The starting design is an 88-residue helical minibinder set against an SCP2 domain-containing protein from Anaerostipes, whose sequence here may cover just one domain. All structures and binding outcomes below are computed, and none is measured.

Target sequence: MTEKEQKFIDRIRLAVQLANEDEEGKKLADRLLDGKIIVRITDGITMNILIKDHQLQFVDSSDHPRAVYEYGNIDSALKLLDKKLSTYSATVHKQLKLMGLSTLNDAFDKILNLAYEHANGLR

Starting binder sequence: SKKEEIIEYVRIRMYNGLAFFLPEKEAEGYTAFMVDLFKKFVAGEKTLEEVKKEVEEKVKNASDEVKQIFNDALNIMDENREELNSLN

Here is the predicted structure of the unmutated complex.
């Protein structure tokens, strides 16, 4: 596992931790519908997140997701997580693929924004 | 242009969302329907209210997931209304 890959995993773990434990994170998690969201890098890391009663848990199974949040490669993923690449541009240029239920992906994106703020000392 | 980028973004997000739940042919049909309405809105041929009514009728018997994906597209149109209706 590369340093970049570990940084990606650590950020997604931070996002889930904040959604479960942080005062603002819990408010954002209230918008999450029950179901599974797959956060992954194409042909790479896969992190499956089960949402139940506004609580998030990593699970081993990728079966039956309601949404998929997929980064095209590790470099684009890190740029997106650090707000150095816009979701808009990344989508149009196939560096980001948001599939399935849009309310889930959009709500999770707000949790990723909170994780960015925490990781960069902005909160 | 910015208008073209917004339309392409909606097209991609809608297809990727819909193809997750629907056969590709149905997802393509819904996406083409919405992109056509979006282009007519940009051209001043339809108001946002007219677009909303046509979408509501199109998806009235569709699943909640399909309805949500269309609502996301409508929100993108509404949020970018001033840019989409501007003259060059």
């Amino acid at each position: 596992m590369t340093e970049k890959e570990q940084k990606f995993i650590d950020r997604i773990r931070l996002a889930v931790q904040l959604a479960n434990e942080d005062e603002e994170g819990k408010k954002l998690a209230d918008r999450l519908l029950d179901g599974k969201i797959i956060v992954r890098i194409t042909d790479g890391i896969t992190m499956n997140i089960l949402i139940k009663d506004h609580q998030l848990q990593f699970v081993d199974s990728s079966d039956h997701p309601r949404a998929v949040y997929e980064y095209g490669n590790i470099d684009s993923a890190l740029k997106l997580l650090d707000k150095k690449l816009s979701t808009y541009s990344a989508t149009v240029h196939k560096q980001l693929k948001l599939m399935g239920l849009s309310t889930l992906n959009d709500a999770f994106d707000k949790i990723l924004n909170l994780a960015y703020e925490h990781a960069n000392g902005l909160r | 242009s910015k208008k073209e980028e917004i339309i392409e973004y909606v097209r991609i997000r809608m297809y990727n969302g819909l193809a997750f739940f629907l056969p590709e042919k149905e997802a393509e049909g819904y996406t083409a329907f919405m992109v056509d309405l979006f282009k007519k809105f940009v051209a001043g041929e339809k108001t946002l209210e007219e677009v909303k009514k046509e979408v509501e009728e199109k998806v009235k018997n569709a699943s909640d997931e399909v309805k949500q994906i269309f609502n996301d597209a409508l929100n993108i149109m509404d949020e970018n209304r001033e840019e989409l209706n501007s003259l060059n």

The binder meets the target with helices 1 and 4. Along helix 1, Glu5, Ile6, Glu8, Tyr9 and Ile12 cover a helical patch formed by target Tyr88, Thr91 and Val92. Binder Arg13 and Asn16 lie against the target strand from Lys97 to Met99, with Arg13 also pairing with target Asp106, while binder Phe20 and Phe21 reach the loop around target Gly100. From helix 4, Glu65, Gln68 and Asp72 line the target's Leu101 to Thr103. Each design is compared with the parent sequence, meaning the best one so far.

What happens when binder phenylalanine 21 changes to asparagine?

Prediction: Computed binding stays about level, and the parent sequence stands. The phenyl ring rests on target Gly100 and Leu101, whereas the small, polar asparagine makes no lasting contact. This suggests that the ring's packing is dispensable in this setting.

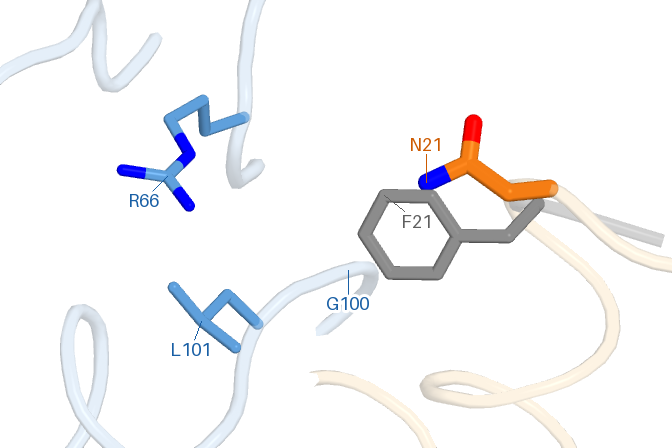
Phenylalanine 21 to asparagine, with the old side chain in gray, the new one in orange, and target Arg66, Gly100 and Leu101 in blue. Dashes in these pictures mark polar contacts in a single prediction; the text counts only contacts that most of the models share.

How does the edit of glutamate 5 to leucine, early in helix 1, fare?

Prediction: It is predicted to improve binding, and this design becomes the parent sequence. Glutamate lies against target Tyr88, and leucine keeps that contact while also reaching target Val92. An aromatic ring and a valine offer a largely nonpolar surface, which probably suits a hydrocarbon side chain better than a charged one.

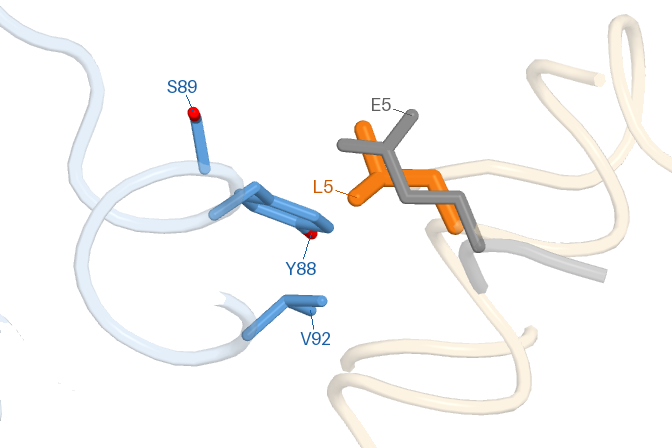
Glutamate 5 to leucine, beside target Tyr88, Ser89 and Val92.

What comes of changing valine 59 to threonine in binder helix 3?

Prediction: The edit is computed to be neutral and is not kept. It trades a methyl group for a hydroxyl at a position where neither residue has a stable contact with the target.

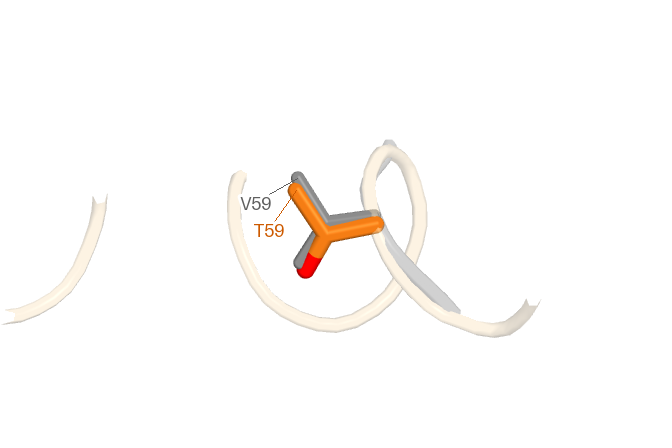
Valine 59 to threonine, with no target residue near enough to be drawn.

What if phenylalanine 21 goes to leucine?

Prediction: This design is predicted to bind worse, so Phe21 stays. Leucine gives up the ring's contacts with target Gly100 and Leu101. Asparagine loses the same contacts without a penalty, so their loss alone does not explain the result.

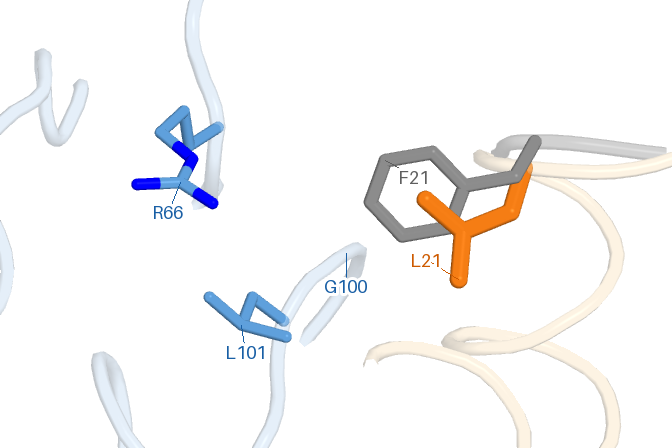
Phenylalanine 21 to leucine, near target Arg66, Gly100 and Leu101.

In helix 4, what is the effect of glutamate 65 to isoleucine?

Prediction: By the score the design is about even with the parent sequence, which is retained. Isoleucine still touches target Leu101 but cannot form glutamate's salt bridge with target Arg66. Elsewhere, a backbone hydrogen bond appears between binder Asn16 and target Gly100, and binder Gln68 loses its hydrogen bond to target Thr103. The salt bridge may be worth little, or these shifts may cancel.

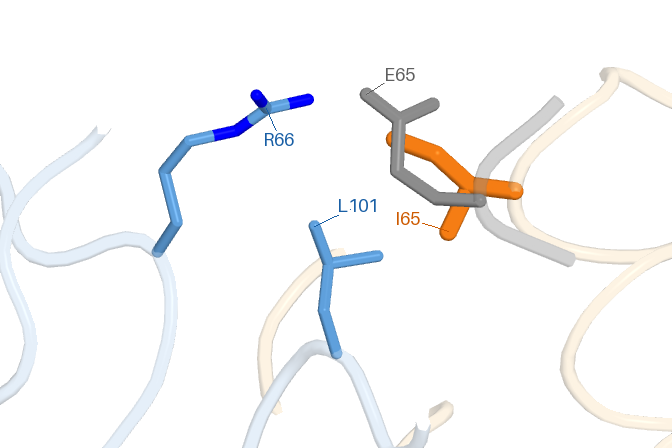
Glutamate 65 to isoleucine, with target Arg66 and Leu101.

How does the binder respond to aspartate 72 to alanine?

Prediction: Computed binding goes up, and Ala72 joins Leu5 in the parent sequence. Aspartate sits against target Ser102 with its negative charge close to that of target Asp106. Alanine keeps the Ser102 contact and carries no charge. Relief of repulsion is the likely benefit, and it comes even though binder Gln68 no longer packs against target Thr103.

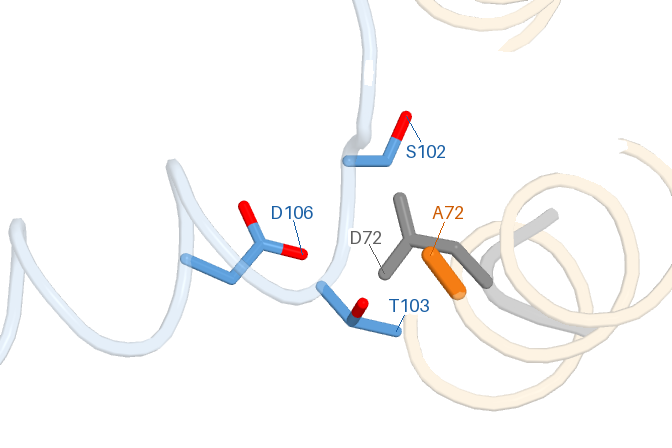
Aspartate 72 to alanine, facing target Ser102, Thr103 and Asp106.

What does arginine 13 to glutamine do in the middle of helix 1?

Prediction: It is predicted to impair binding severely, and Arg13 is kept. Arginine lies along target Leu98 and forms a salt bridge with target Asp106. The shorter, neutral glutamine still meets Leu98 and adds target Thr91, but the charge pair is gone. The extra packing appears to be a poor substitute for it.

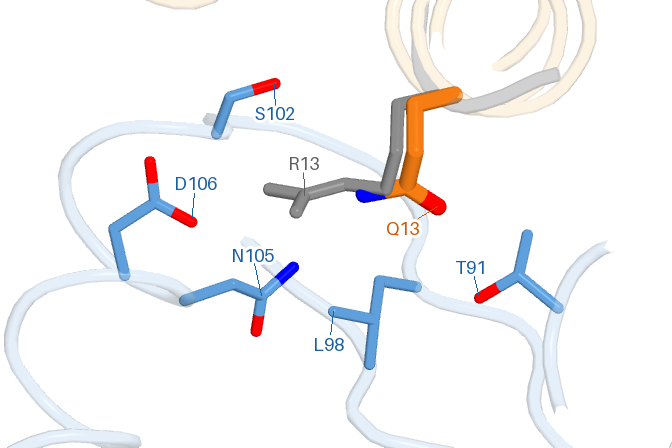
Arginine 13 to glutamine, among target Thr91, Leu98, Ser102, Asn105 and Asp106.

Back in helix 4, what follows from alanine 72 to threonine?

Prediction: Computed binding hardly moves, so alanine remains. Threonine adds a hydrogen bond to the existing contact with target Ser102, and binder Gln68 settles against target Thr103 again. The new bond may only repay the cost of taking the hydroxyl out of water.

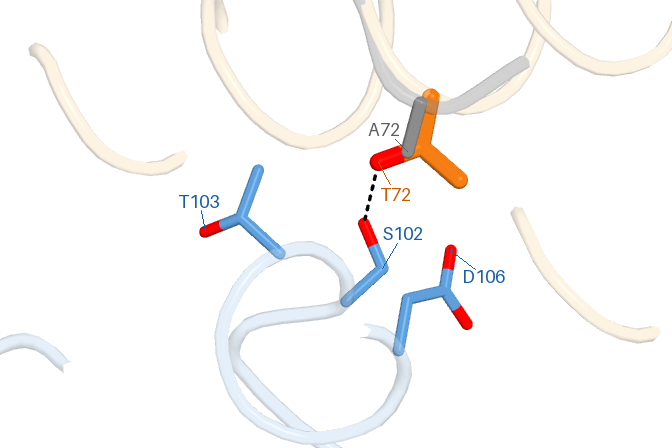
Alanine 72 to threonine, next to target Ser102, Thr103 and Asp106.

Where does isoleucine 6 to tryptophan leave the design?

Prediction: It is predicted to bind about as well as the parent sequence and is set aside. Both side chains lean on target Tyr88, and Trp6 adds a hydrogen bond to that residue involving the backbone. Meanwhile binder Ile12 loses touch with target Val92, which may offset any gain from the larger ring.

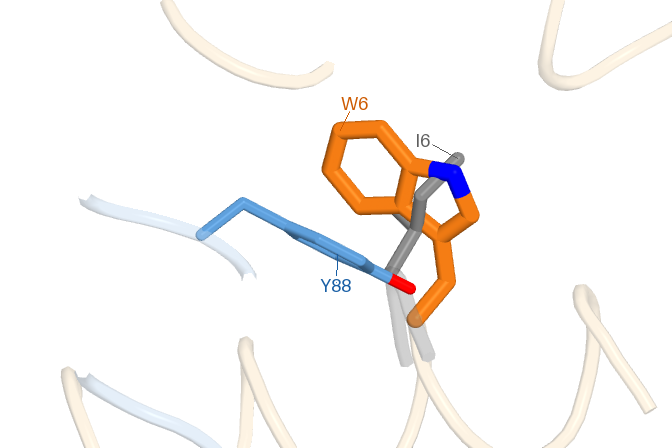
Isoleucine 6 to tryptophan, against target Tyr88.

What about glutamate 65 to threonine?

Prediction: No real change in binding is predicted, and Glu65 stays. The salt bridge to target Arg66 disappears, and the short threonine only grazes target Leu101. Taken with the isoleucine design, this suggests that neither contact of position 65 contributes much.

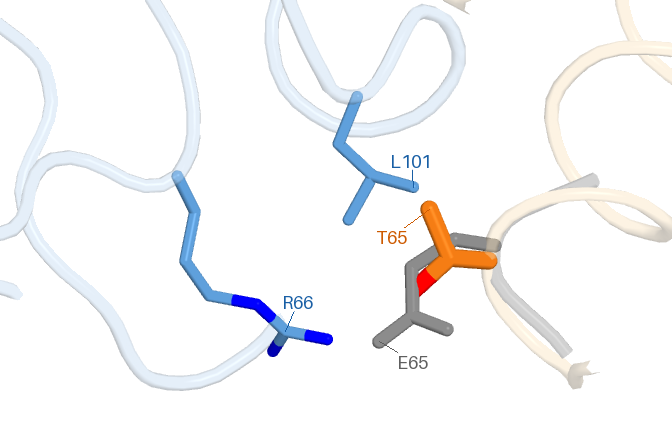
Glutamate 65 to threonine, near target Arg66 and Leu101.

How does isoleucine 12 to tyrosine compare with the parent sequence?

Prediction: The two are roughly equal by the score, and the edit is not carried forward. Tyrosine covers target Thr91 and Val92 as isoleucine does and extends to target Lys94, while binder Ala72 comes away from target Ser102. There seems to be room for a ring here, but no net reward.

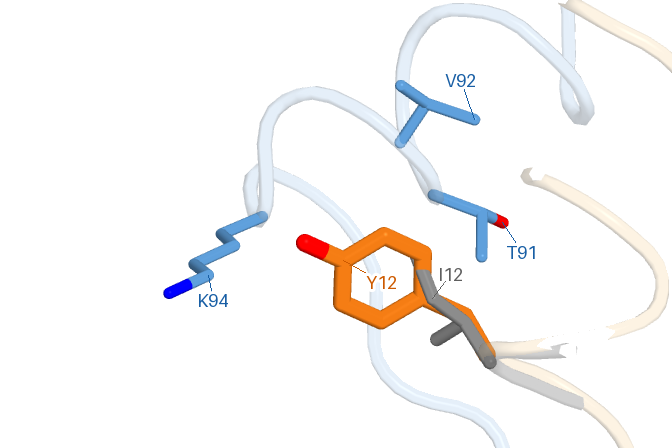
Isoleucine 12 to tyrosine, with target Thr91, Val92 and Lys94.

Farther along helix 1, what is the result of phenylalanine 20 to serine?

Prediction: The edit is computed to be unfavorable and is dropped. The ring nestles among target Pro65, Arg66, Val68, Met99 and Gly100. Serine replaces all that packing with a hydrogen bond to the backbone of Gly100, probably leaving a mostly nonpolar patch uncovered.

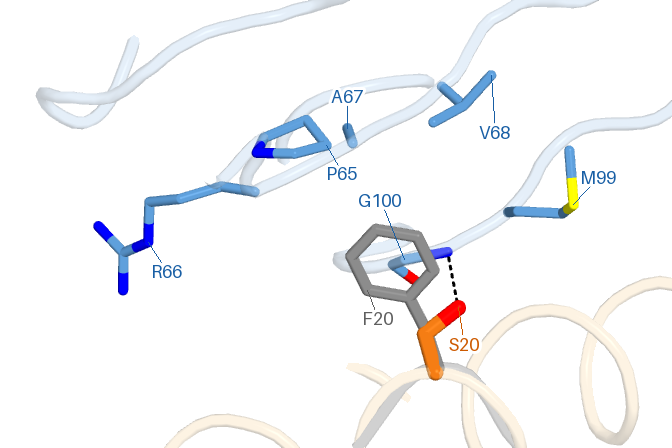
Phenylalanine 20 to serine, amid target Pro65, Arg66, Ala67, Val68, Met99 and Gly100.

What happens on changing tyrosine 9 to phenylalanine?

Prediction: Computed binding goes down, and Tyr9 is retained. Either ring rests on target Thr87, Tyr88 and Thr91, so the contacts do not account for the drop. The hydroxyl is the only chemical difference and presumably matters, though its role is unclear.

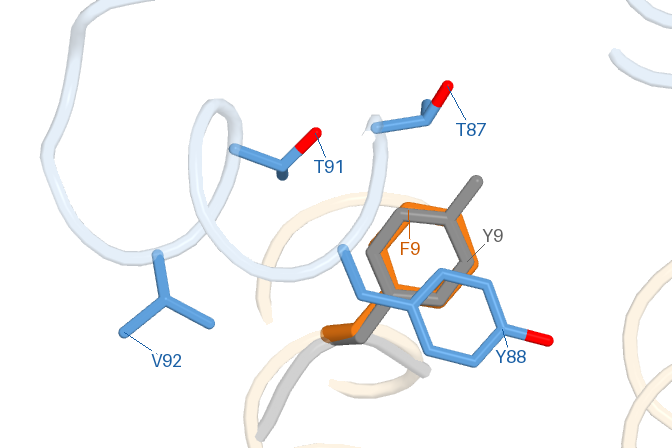
Tyrosine 9 to phenylalanine, beside target Thr87, Tyr88, Thr91 and Val92.

And how does phenylalanine 20 to leucine turn out?

Prediction: The design is far inferior by the score, leaving the parent sequence unchanged. Leucine keeps the ring's contacts with target Pro65, Arg66, Val68 and Gly100 but misses Met99. Binder Leu5 and Ile6 also part from target Tyr88, and binder Ala72 from target Ser102. New contacts join binder Arg13 to target Thr91 and binder Phe21 to target Arg66, and a backbone hydrogen bond links binder Gly17 to target Gly100. One reading is that the binder shifts to seat the branched side chain, loosening the other end of helix 1.

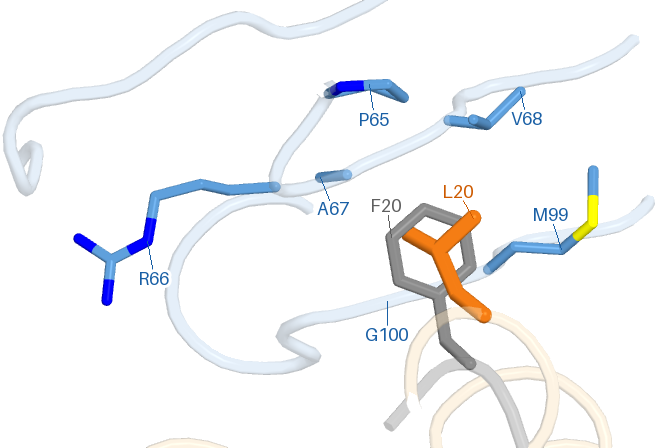
Phenylalanine 20 to leucine, with target Pro65, Arg66, Ala67, Val68, Met99 and Gly100.

What does the edit of alanine 72 to lysine bring?

Prediction: Lysine is predicted to impair binding, so Ala72 stays. It keeps the contact with target Ser102 and both touches and forms a salt bridge with target Asp106, while binder Gln68 regains its packing against target Thr103. These apparent gains do not explain the outcome. Possibly lysine competes with binder Arg13 for Asp106, or its long, charged side chain is costly to confine.

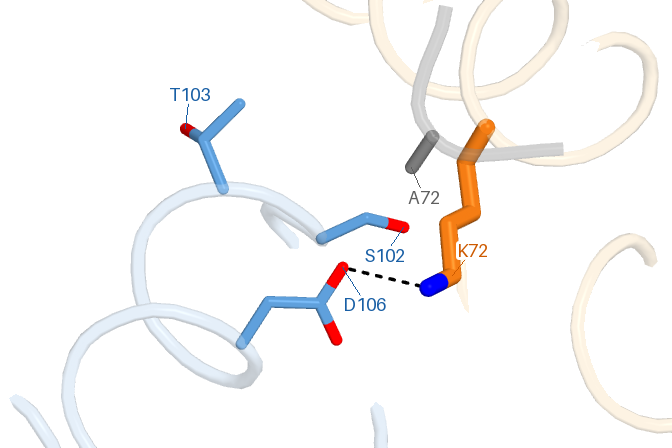
Alanine 72 to lysine, facing target Ser102, Thr103 and Asp106.

One turn along helix 4, how does isoleucine 76 to phenylalanine fare?

Prediction: This design is predicted to bind better and becomes the parent sequence. Isoleucine only brushes target Tyr88, whereas phenylalanine packs against it, plausibly because the ring offers more reach and a broad aromatic surface. Binder Ala72 also gains contact with target Thr103, and binder Glu79 forms a salt bridge with target Lys110, although binder Asn80 loses a hydrogen bond to Tyr88. Some of the benefit may come from this rearrangement.

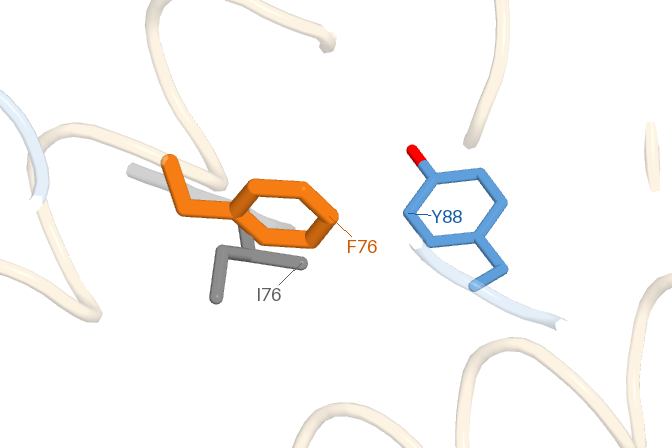
Isoleucine 76 to phenylalanine, beside target Tyr88.

What is the effect of glutamine 68 to glutamate?

Prediction: Computed binding is essentially unchanged, and Gln68 is kept. Both residues hydrogen-bond to target Thr103, while the packing moves from target Leu101 to target Leu33 and Thr103. An amide and a carboxylate seem to serve about equally here.

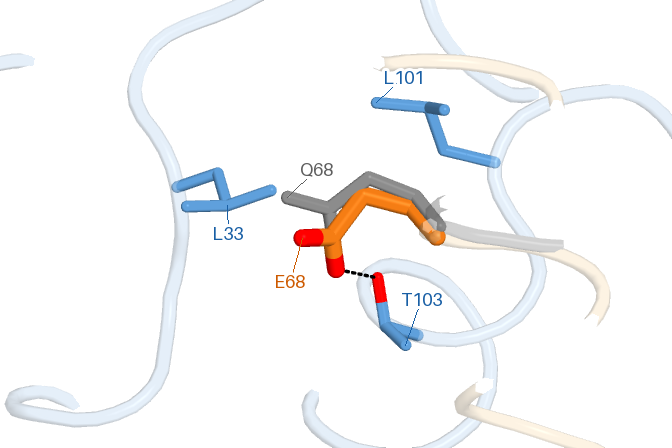
Glutamine 68 to glutamate, near target Leu33, Leu101 and Thr103.

What comes of phenylalanine 21 to tyrosine?

Prediction: The edit is computed to make little difference and is not adopted. Tyrosine stays on target Gly100 and exchanges the contact with target Leu101 for a hydrogen bond to the backbone of target Arg66, apparently an even trade.

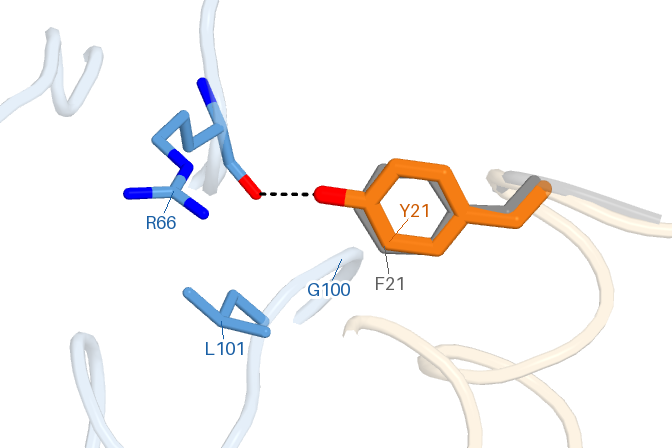
Phenylalanine 21 to tyrosine, with target Arg66, Gly100 and Leu101.

How does the design respond to phenylalanine 20 to valine?

Prediction: It is predicted to bind worse, and Phe20 remains. Valine touches target Met99 and Gly100 but no longer reaches Pro65, Arg66 or Val68. Like serine and leucine, it covers only part of the surface that the ring spans, which suggests that size and shape matter beyond simple hydrophobicity.

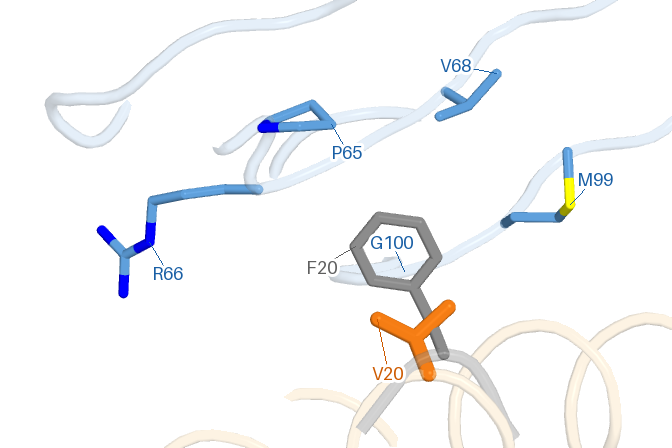
Phenylalanine 20 to valine, among target Pro65, Arg66, Val68, Met99 and Gly100.

The best design overall carries glutamate 5 to leucine, aspartate 72 to alanine and isoleucine 76 to phenylalanine. It is far superior to the starting design by the score, and its interface is predicted with confidence.

Final binder sequence: SKKELIIEYVRIRMYNGLAFFLPEKEAEGYTAFMVDLFKKFVAGEKTLEEVKKEVEEKVKNASDEVKQIFNAALNFMDENREELNSLN

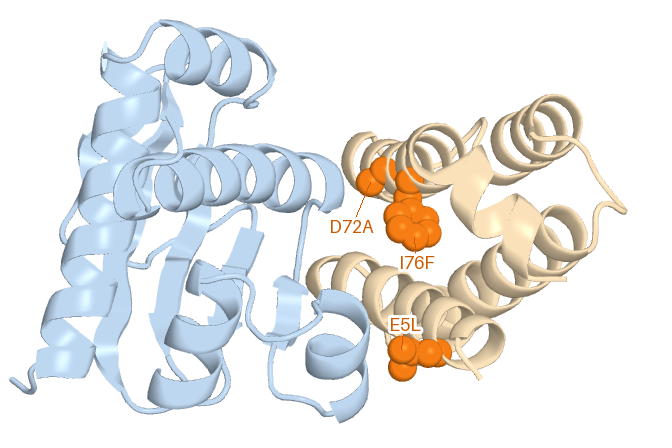
The whole final complex, with the target in pale blue, the binder in pale orange and the side chains that differ from the start as orange spheres.

Against this target, the predictions favor an interface carried by helix 1, with phenylalanine at binder position 20 spanning the patch around target Val68 and Met99, arginine at 13 pairing with target Asp106, and tyrosine at 9 against target Thr87, Tyr88 and Thr91. They also favor nonpolar packing around target Tyr88, from leucine at binder position 5 and phenylalanine at 76. At binder position 72 they prefer a small, uncharged residue, either alanine or threonine.

Binder positions 6, 12, 59, 65 and 68 accept the replacements tried with no predicted gain, and position 21 accepts asparagine or tyrosine. The choices to avoid, according to the predictions, are smaller side chains at 20, loss of the positive charge at 13, removal of the hydroxyl at 9, leucine at 21, and aspartate or lysine at 72. An added hydrogen bond or salt bridge does not by itself ensure better computed binding.